Mutating a nanobody against a Crp/Fnr family regulator

The target, a Flavobacteriales Crp/Fnr family transcriptional regulator or one domain of it: MIIDEELLFKNGAEIQKYKAGDTVFSEGSVPKYYYQIKTGLVKINSYKDDGSEFIHSLPSDGHCFAETFLWYNVPYCINAEVLNDSEILRVRKDIFLDILNCDTVLMNKVMSYTSERMFYRYRMLTTLSVNNPAHRILKVLEFLKSHHQITEPYEFTVPFSRQQLASLTGLRVETVIRTVKKLEKQNFVRISNGKICF

The starting nanobody, numbered sequentially: EVQLVESGGGVVQPGGSLRLSCAASGSISNIVVMAWYRQAPGKQRELVALILDNGRTSSADSVKGRFTISRVNAKDTVYLQMNSLRPEDTALYYCYMISKFLYPGFAYWGQGTLVTVSS

Folding the sequences together gives this model.
């Protein structure tokens, strides 16, 4: 629970009830509310030019989503769709910002939550800035492996197809296939039943 | 490349039953959501039923009590049992899965299997 629900209600929060499949907001719409999930599951996604879907996050009970858009005053570049029946609190943007401006402890809590999520995005962006395809793929694998706290060589089975890895790294799938074979020959990875082991 | 492959669609009379199945052509790790969507002619794609990795299910009000989603955990396979079918259930039914691993999630869409309910 990021912000106490009683505090939100005292400041005019409303519970919005959503059915599975309902849209909370769409890409291009203007951010007007702070959203915090009381119960449920929300998909935060975007669509690529070829129509494929990218999942940014799957926030659930007690989490907020898309709160950063309230400071920058830009249209959403993401969609929010409810995946199961949900109750979501909403507070008008101006009221939400006023609450934080008057409560430095709460402001720091929200900033800490947002900063933690930004840290992981910076690490991913740094990984994607590597020009050499082999180094870029290895950096992504290292990032994923370290999150699983696996240290032994070849014990981490990479949970991505070549096409997923291409999407994640910004490389063409042909480049990923060729590069993974090269990395295997160099003993950086092993291939077992088509799966990359690192 | 991993593909979702649907089967079990077809033509059925009102009141009939069909069982849709969907399997991945390869391995997908960390599937957290499996679902069925449908799209009728001239309508938007809508969520029909969903099952989470913890076994919780949900379904659209229009199909509650008639459709049941289930999965086989040892295989990346999801089923939709459709009973008491109505003409308004006529649609292209899509299999859908979300794989999530820390921070990016990947969505998989099947090609769709047609269900036609007509007398």
């Amino acid at each position: 629970m990021i912000i106490d629900e009683e505090l939100l209600f005292k400041n005019g929060a409303e519970i919005q009830k959503y059915k599975a499949g309902d849209t909370v907001f769409s890409e291009g719409s203007v951010p007007k509310y702070y959203y915090q999930i009381k119960t449920g599951l929300v998909k935060i996604n975007s669509y690529k030019d070829d129509g494929s879907e990218f999942i940014h996050s799957l926030p659930s009970d007690g989490h907020c989503f898309a709160e950063t858009f309230l400071w920058y005053n830009v249209p959403y570049c993401i969609n929010a769709e409810v995946l199961n029946d949900s109750e979501i609190l909403r507070v008008r943007k101006d009221i939400f910002l006023d609450i934080l401006n008057c409560d430095t402890v709460l402001m720091n809590k929200v900033m800490s939550y947002t900063s933690e999520r930004m840290f992981y995005r910076y690490r991913m962006l740094t990984t994607l800035s590597v020009n050499n395809p082999a180094h870029r793929i290895l950096k992504v694998l290292e990032f994923l492996k370290s999150h699983h706290q696996i240290t032994e060589p070849y014990e981490f089975t990479v949970p991505f197809s070549r096409q997923q890895l291409a999407s994640l790294t910004g490389l063409r799938v042909e480049t990923v296939i060729r590069t993974v074979k090269k990395l295997e020959k160099q003993n950086f990875v092993r291939i077992s039943n088509g799966k990359i082991c690192f | 490349e991993v593909q979702l492959v649907e089967s079990g669609g077809g033509v059925v009379q009102p009141g009939g039953s069909l069982r849709l199945s969907c399997a991945a052509s390869g391995s997908i790790s960390n599937i957290v959501v499996m679902a069925w969507y449908r799209q009728a002619p001239g309508k938007q794609r809508e969520l029909v039923a969903l099952i989470l990795d913890n076994g919780r299910t949900s379904s659209a009000d229009s199909v509650k009590g008639r459709f049941t989603i289930s999965r086989v955990n040892a295989k990346d396979t999801v089923y939709l049992q459709m009973n008491s079918l109505r003409p308004e259930d006529t649609a292209l039914y899509y299999c859908y899965m979300i794989s999530k691993f820390l921070y990016p999630g990947f969505a998989y869409w099947g090609q769709g299997t047609l269900v036609t309910v007509s007398s």

The site combines strands bearing the target's Glu53 and Ile55, loops bearing Leu58, Leu83 and Phe160, and helical residues including His147, Gln164 and Leu168. The nanobody meets it mainly through CDR3 and neighbouring framework. All structures and outcomes here come from computer prediction, not from binding experiments.

What does threonine in place of Tyr108, in the nanobody's CDR3, do?

Prediction: It ranks worse than the starting design. Tyr108 hydrogen-bonds to the target's Gln164, which the shorter threonine may not reach. The mutant has no reliable modelled placement, so its contacts are unknown.

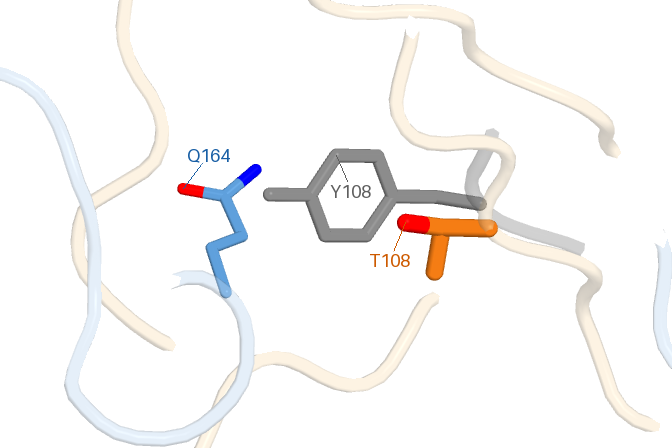
Threonine (orange) in place of Tyr108 (gray), with the target's Gln164 (blue). Throughout, dashed lines are the polar contacts of just the one model drawn; the description keeps to bonds found in a majority of the models.

How do valine in place of Ile98 and lysine in place of Tyr108, both in CDR3, fare?

Prediction: The pair underperforms in silico. Valine shortens a side chain that rests against the target's Ile55 and Leu58, while lysine removes the hydroxyl-bearing ring that reaches Gln164. The docking is uncertain, and either mutation could be responsible.

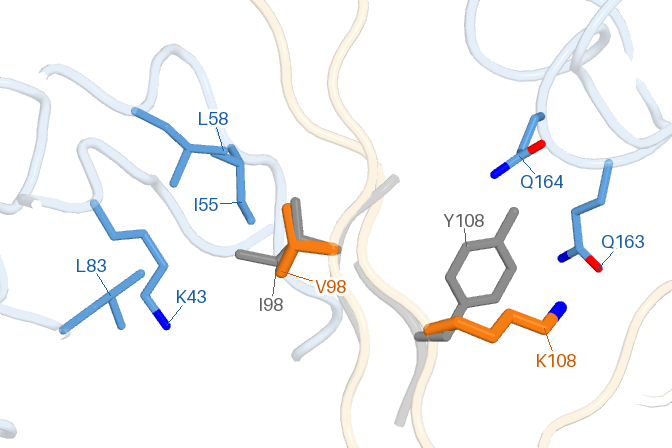
Valine in place of Ile98 and lysine in place of Tyr108, with the target's Ile55, Leu58 and Gln164.

What about arginine in place of Tyr103 with asparagine in place of Tyr108?

Prediction: This is a predicted loss, without a dependable structure. The nanobody's Tyr103 lies against the target's Arg117 and Arg121, where another positive charge might be repelled. However, the tyrosine that bonds to Gln164 also goes, so the effects cannot be separated.

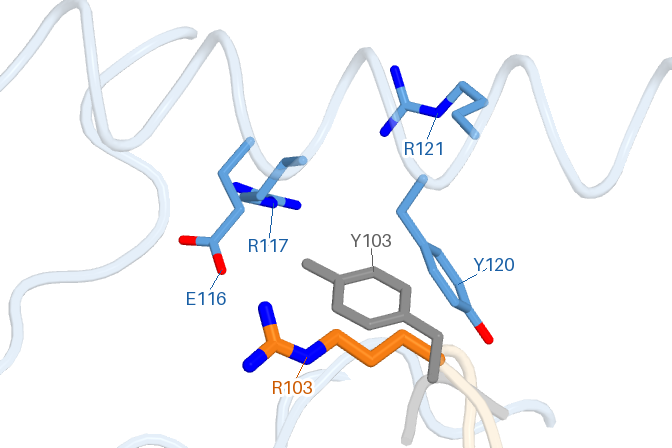
Arginine in place of Tyr103, with the target's Arg117, Tyr120 and Arg121.

How does CDR3 respond to tyrosine in place of Lys100 and lysine in place of Ala107?

Prediction: The mutant ranks worse. Lys100 contacts the target's Leu58, and Ala107 sits against its Glu53 and Ile55. Either new side chain might crowd its neighbours, but no convincing complex emerges to show it.

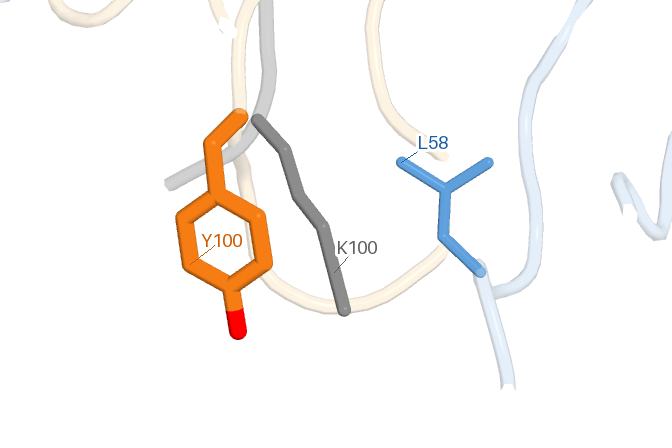
Tyrosine in place of Lys100, overlaid on the earlier pose, with the target's Leu58.

What follows from phenylalanine in place of Ile98?

Prediction: It is predicted to diminish binding, and the nanobody's position becomes unclear. The ring is hydrophobic like isoleucine, but may fit poorly against the target's Ile55 and Leu58.

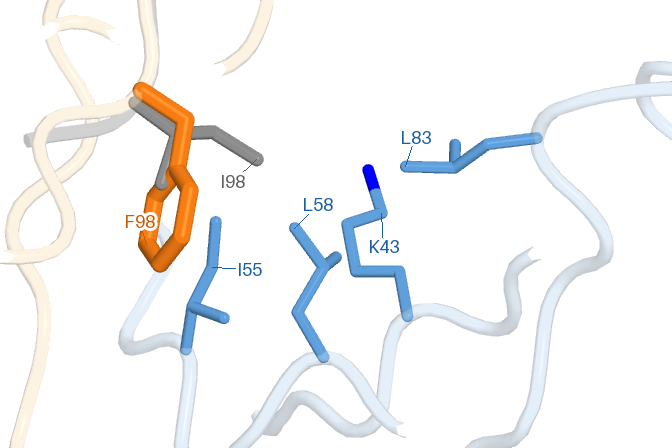
Phenylalanine in place of Ile98, with the target's Ile55, Leu58 and Leu83.

What happens with proline in place of Phe106, in CDR3?

Prediction: It underperforms in silico, with no trustworthy placement. Phe106 lies against the target's Phe160, Gln164 and Leu168. Proline probably cannot cover this largely hydrophobic patch, and it also constrains the backbone.

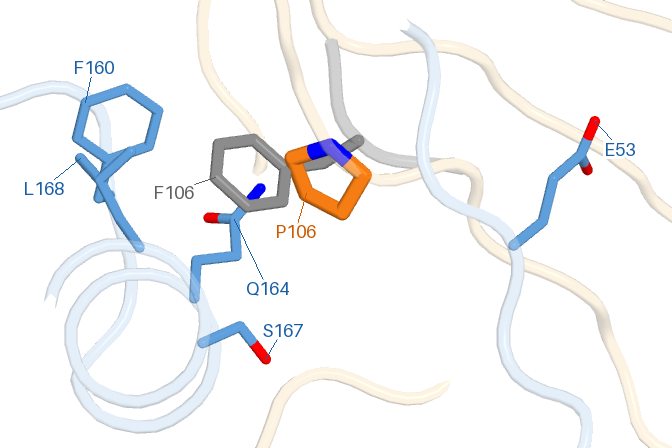
Proline in place of Phe106, with the target's Phe160, Gln164 and Leu168.

What is the effect of glutamate in place of Tyr103?

Prediction: The ranking is essentially unchanged, and the mutation is not kept. Tyrosine's packing against the target's Arg117 and Arg121 gives way to glancing contact with His56, Ser57, Leu58 and Arg117. Despite the opposite charges, no salt bridge appears.

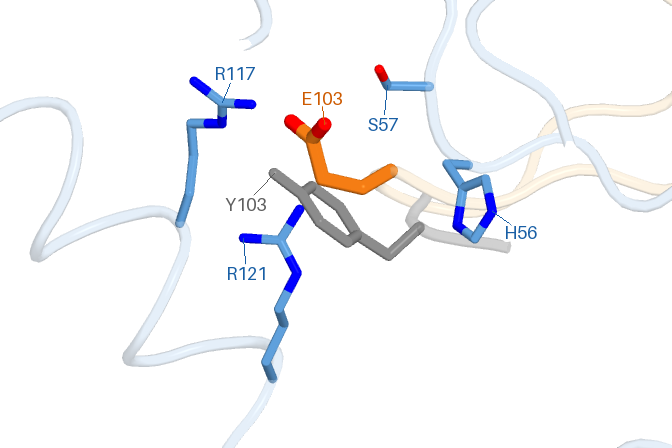
Glutamate in place of Tyr103, with the target's His56, Ser57, Arg117 and Arg121.

How does methionine in place of Ile98 compare?

Prediction: It ranks worse and cannot be docked with confidence. Smaller, aromatic and flexible replacements have all lost here, the valine alongside another mutation. The target's Ile55 and Leu58 may favor isoleucine's particular branched shape.

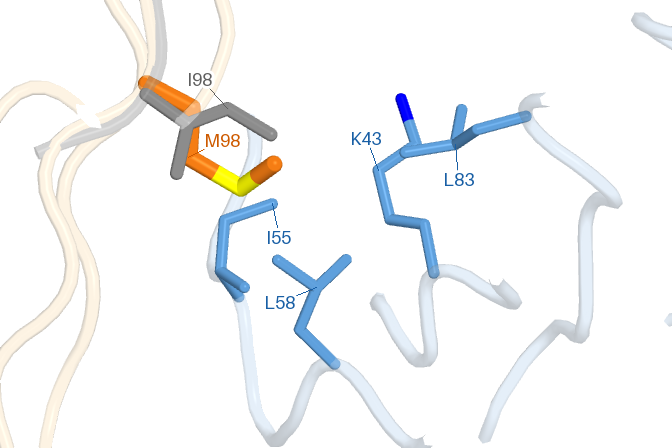
Methionine in place of Ile98, with the target's Ile55, Leu58 and Leu83.

And valine in place of Tyr103?

Prediction: A predicted loss follows, leaving the starting nanobody as the best design so far. The new contacts are uncertain. Losing the ring beside the target's arginines cannot be the whole explanation, since glutamate is tolerated.

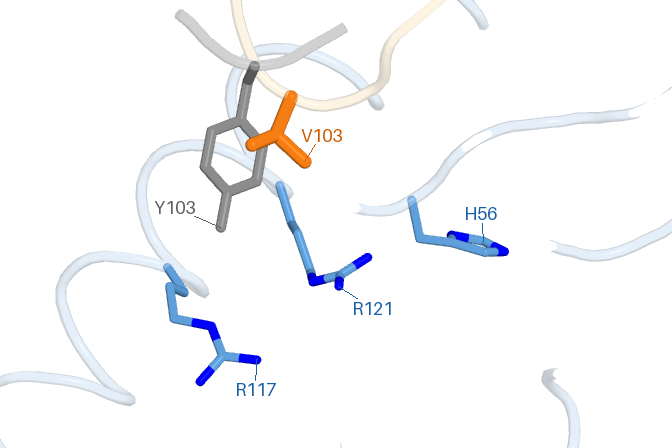
Valine in place of Tyr103, with the target's His56, Arg117 and Arg121.

What comes of asparagine in place of Ser58, in CDR2, with alanine in place of Gly105, in CDR3?

Prediction: The pair outperforms in silico and becomes the best design so far. Asn58 keeps serine's contact with the target's Asn84, reaches Ala20 and hydrogen-bonds to Asp85. Ala105 retains glycine's backbone hydrogen bond to the target's Ile55 and adds packing against Ile55 and Leu58. Either could account for the gain, which comes although the nanobody's Leu52 leaves Leu41 and its Lys64 loses a salt bridge to Asp85.

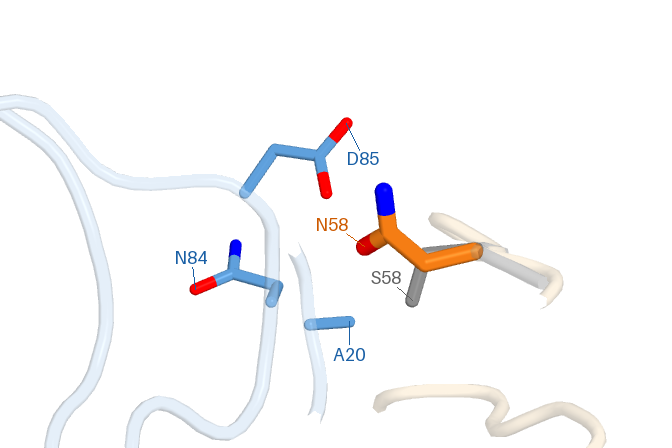
Asparagine in place of Ser58, the old nanobody overlaid on the new pose, with the target's Ala20, Asn84 and Asp85.

On this new background, what does lysine in place of Tyr103 do?

Prediction: It is predicted to boost binding and is carried forward. Tyr103 now rests against the target's Tyr120, and lysine does the same, so the contacts do not explain the gain. The earlier mutations at this position were made with the side chain in different surroundings.

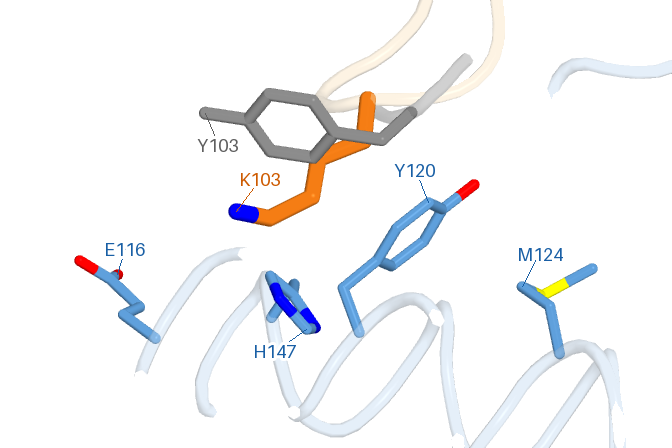
Lysine in place of Tyr103, with the target's Glu116, Tyr120, Met124 and His147.

How does histidine in place of Ile28, in CDR1, fare?

Prediction: It ranks worse than the best design so far. Isoleucine only grazes the target's Gln164, and histidine only grazes Pro159. The cost may lie elsewhere: although the nanobody's Asn58 gains contact with Asp85, its Val2 loses a backbone hydrogen bond to Gln163 and its Lys100 leaves Leu58.

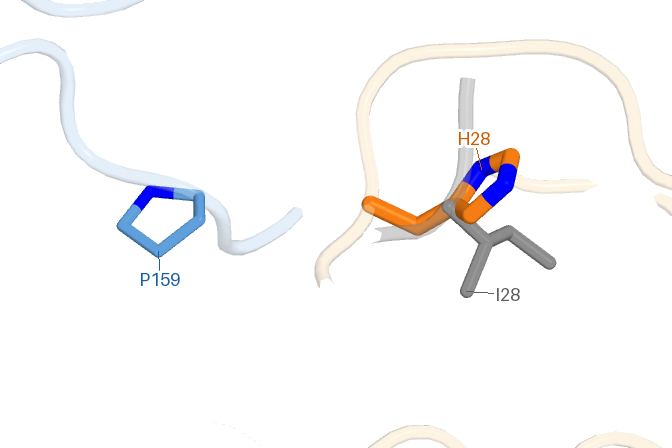
Histidine in place of Ile28, the old nanobody overlaid on the new pose, with the target's Pro159.

What about phenylalanine in place of Pro104, in CDR3?

Prediction: This is a predicted gain, and it joins the best design so far. Proline contacts the target's Leu168, while phenylalanine also reaches Phe143 and Leu144. Burying more hydrophobic surface plausibly outweighs the loss of Val2's bond to Gln163, Asp61's packing against Lys19 and Lys100's against Leu58, each a nanobody residue leaving its target partner.

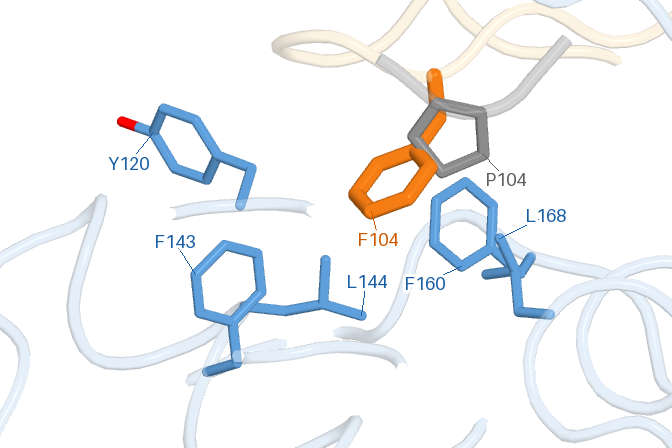
Phenylalanine in place of Pro104, with the target's Phe143, Leu144 and Leu168.

What results from tyrosine in place of Val33, in CDR1, with glutamate in place of Leu102, in CDR3?

Prediction: The mutant ranks better, and both mutations stay. Valine only brushes the target's Leu41 and Leu83, whereas tyrosine lies against Leu83 and hydrogen-bonds to its backbone. Glu102 keeps leucine's contact with the target's His147 and adds a hydrogen bond to His148. In CDR2, Leu50 shifts from Leu83 to Asn84, and Asn58 leaves Ala20 and Asn84 and bonds to Asp85's backbone. Both mutations plausibly help, but neither is tested alone.

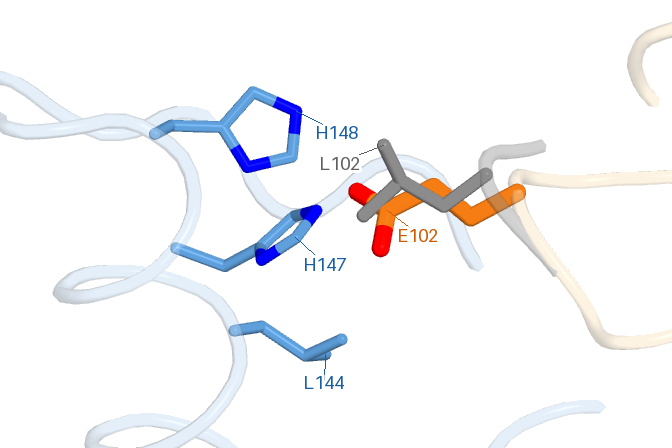
Glutamate in place of Leu102, with the target's Leu144, His147 and His148.

How do tyrosine in place of Asn58 and asparagine in place of Phe106 compare?

Prediction: They bring a large predicted loss. Tyr58 still contacts the target's Asp85 but gives up the backbone hydrogen bond. Asn106 trades packing against the target's Phe160, Ser167 and Leu168 for a hydrogen bond to Ser167's backbone, and the nanobody's Tyr108 loses its bond to Gln164. Uncovering the hydrophobic patch would fit the proline result, though either mutation may contribute.

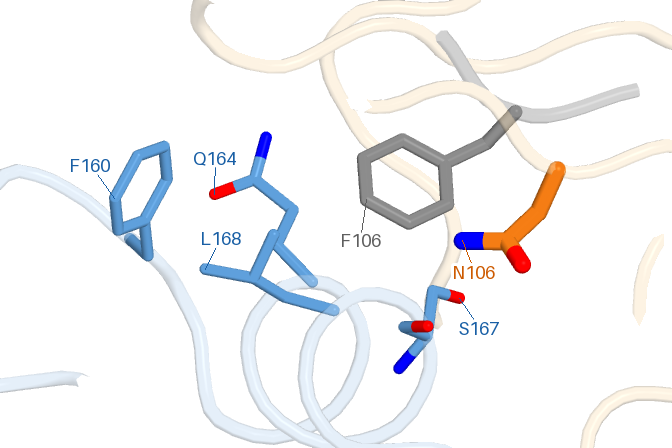
Asparagine in place of Phe106, with the target's Phe160, Gln164, Ser167 and Leu168.

The overall best design carries Tyr33, Asn58, Glu102, Lys103, Phe104 and Ala105. It ranks far better than the start, with a moderately confident predicted interface.

Its sequence: EVQLVESGGGVVQPGGSLRLSCAASGSISNIVYMAWYRQAPGKQRELVALILDNGRTNSADSVKGRFTISRVNAKDTVYLQMNSLRPEDTALYYCYMISKFEKFAFAYWGQGTLVTVSS

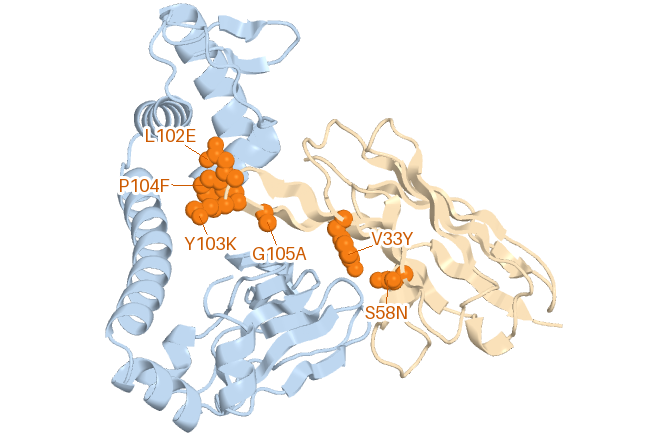
The final complex, with the target pale blue, the nanobody pale orange and the mutated side chains as orange spheres.

What does this target want from a binder?

The predictions favor a hydrophobic CDR3 centre. Phenylalanines at nanobody positions 104 and 106 cover the target's Leu168, with Met124 and Phe160 alongside, while branched Ile98 and small Ala105 fit against its Ile55 and Leu58. Lysine suits position 103 beside Tyr120, for unclear reasons.

Around that centre, they favor hydrogen-bonding side chains: the nanobody's Tyr108 toward Gln164 and, on evidence from paired mutations, Tyr33 toward Leu83's backbone, Asn58 toward Asp85 and Glu102 toward His148. Its Tyr96 and Trp109 bond to the target's Glu53 in both the starting and final designs, but are untested.

The predictions argue against replacing Ile98 or Tyr108, putting proline or a small polar residue at 106, and placing histidine at 28.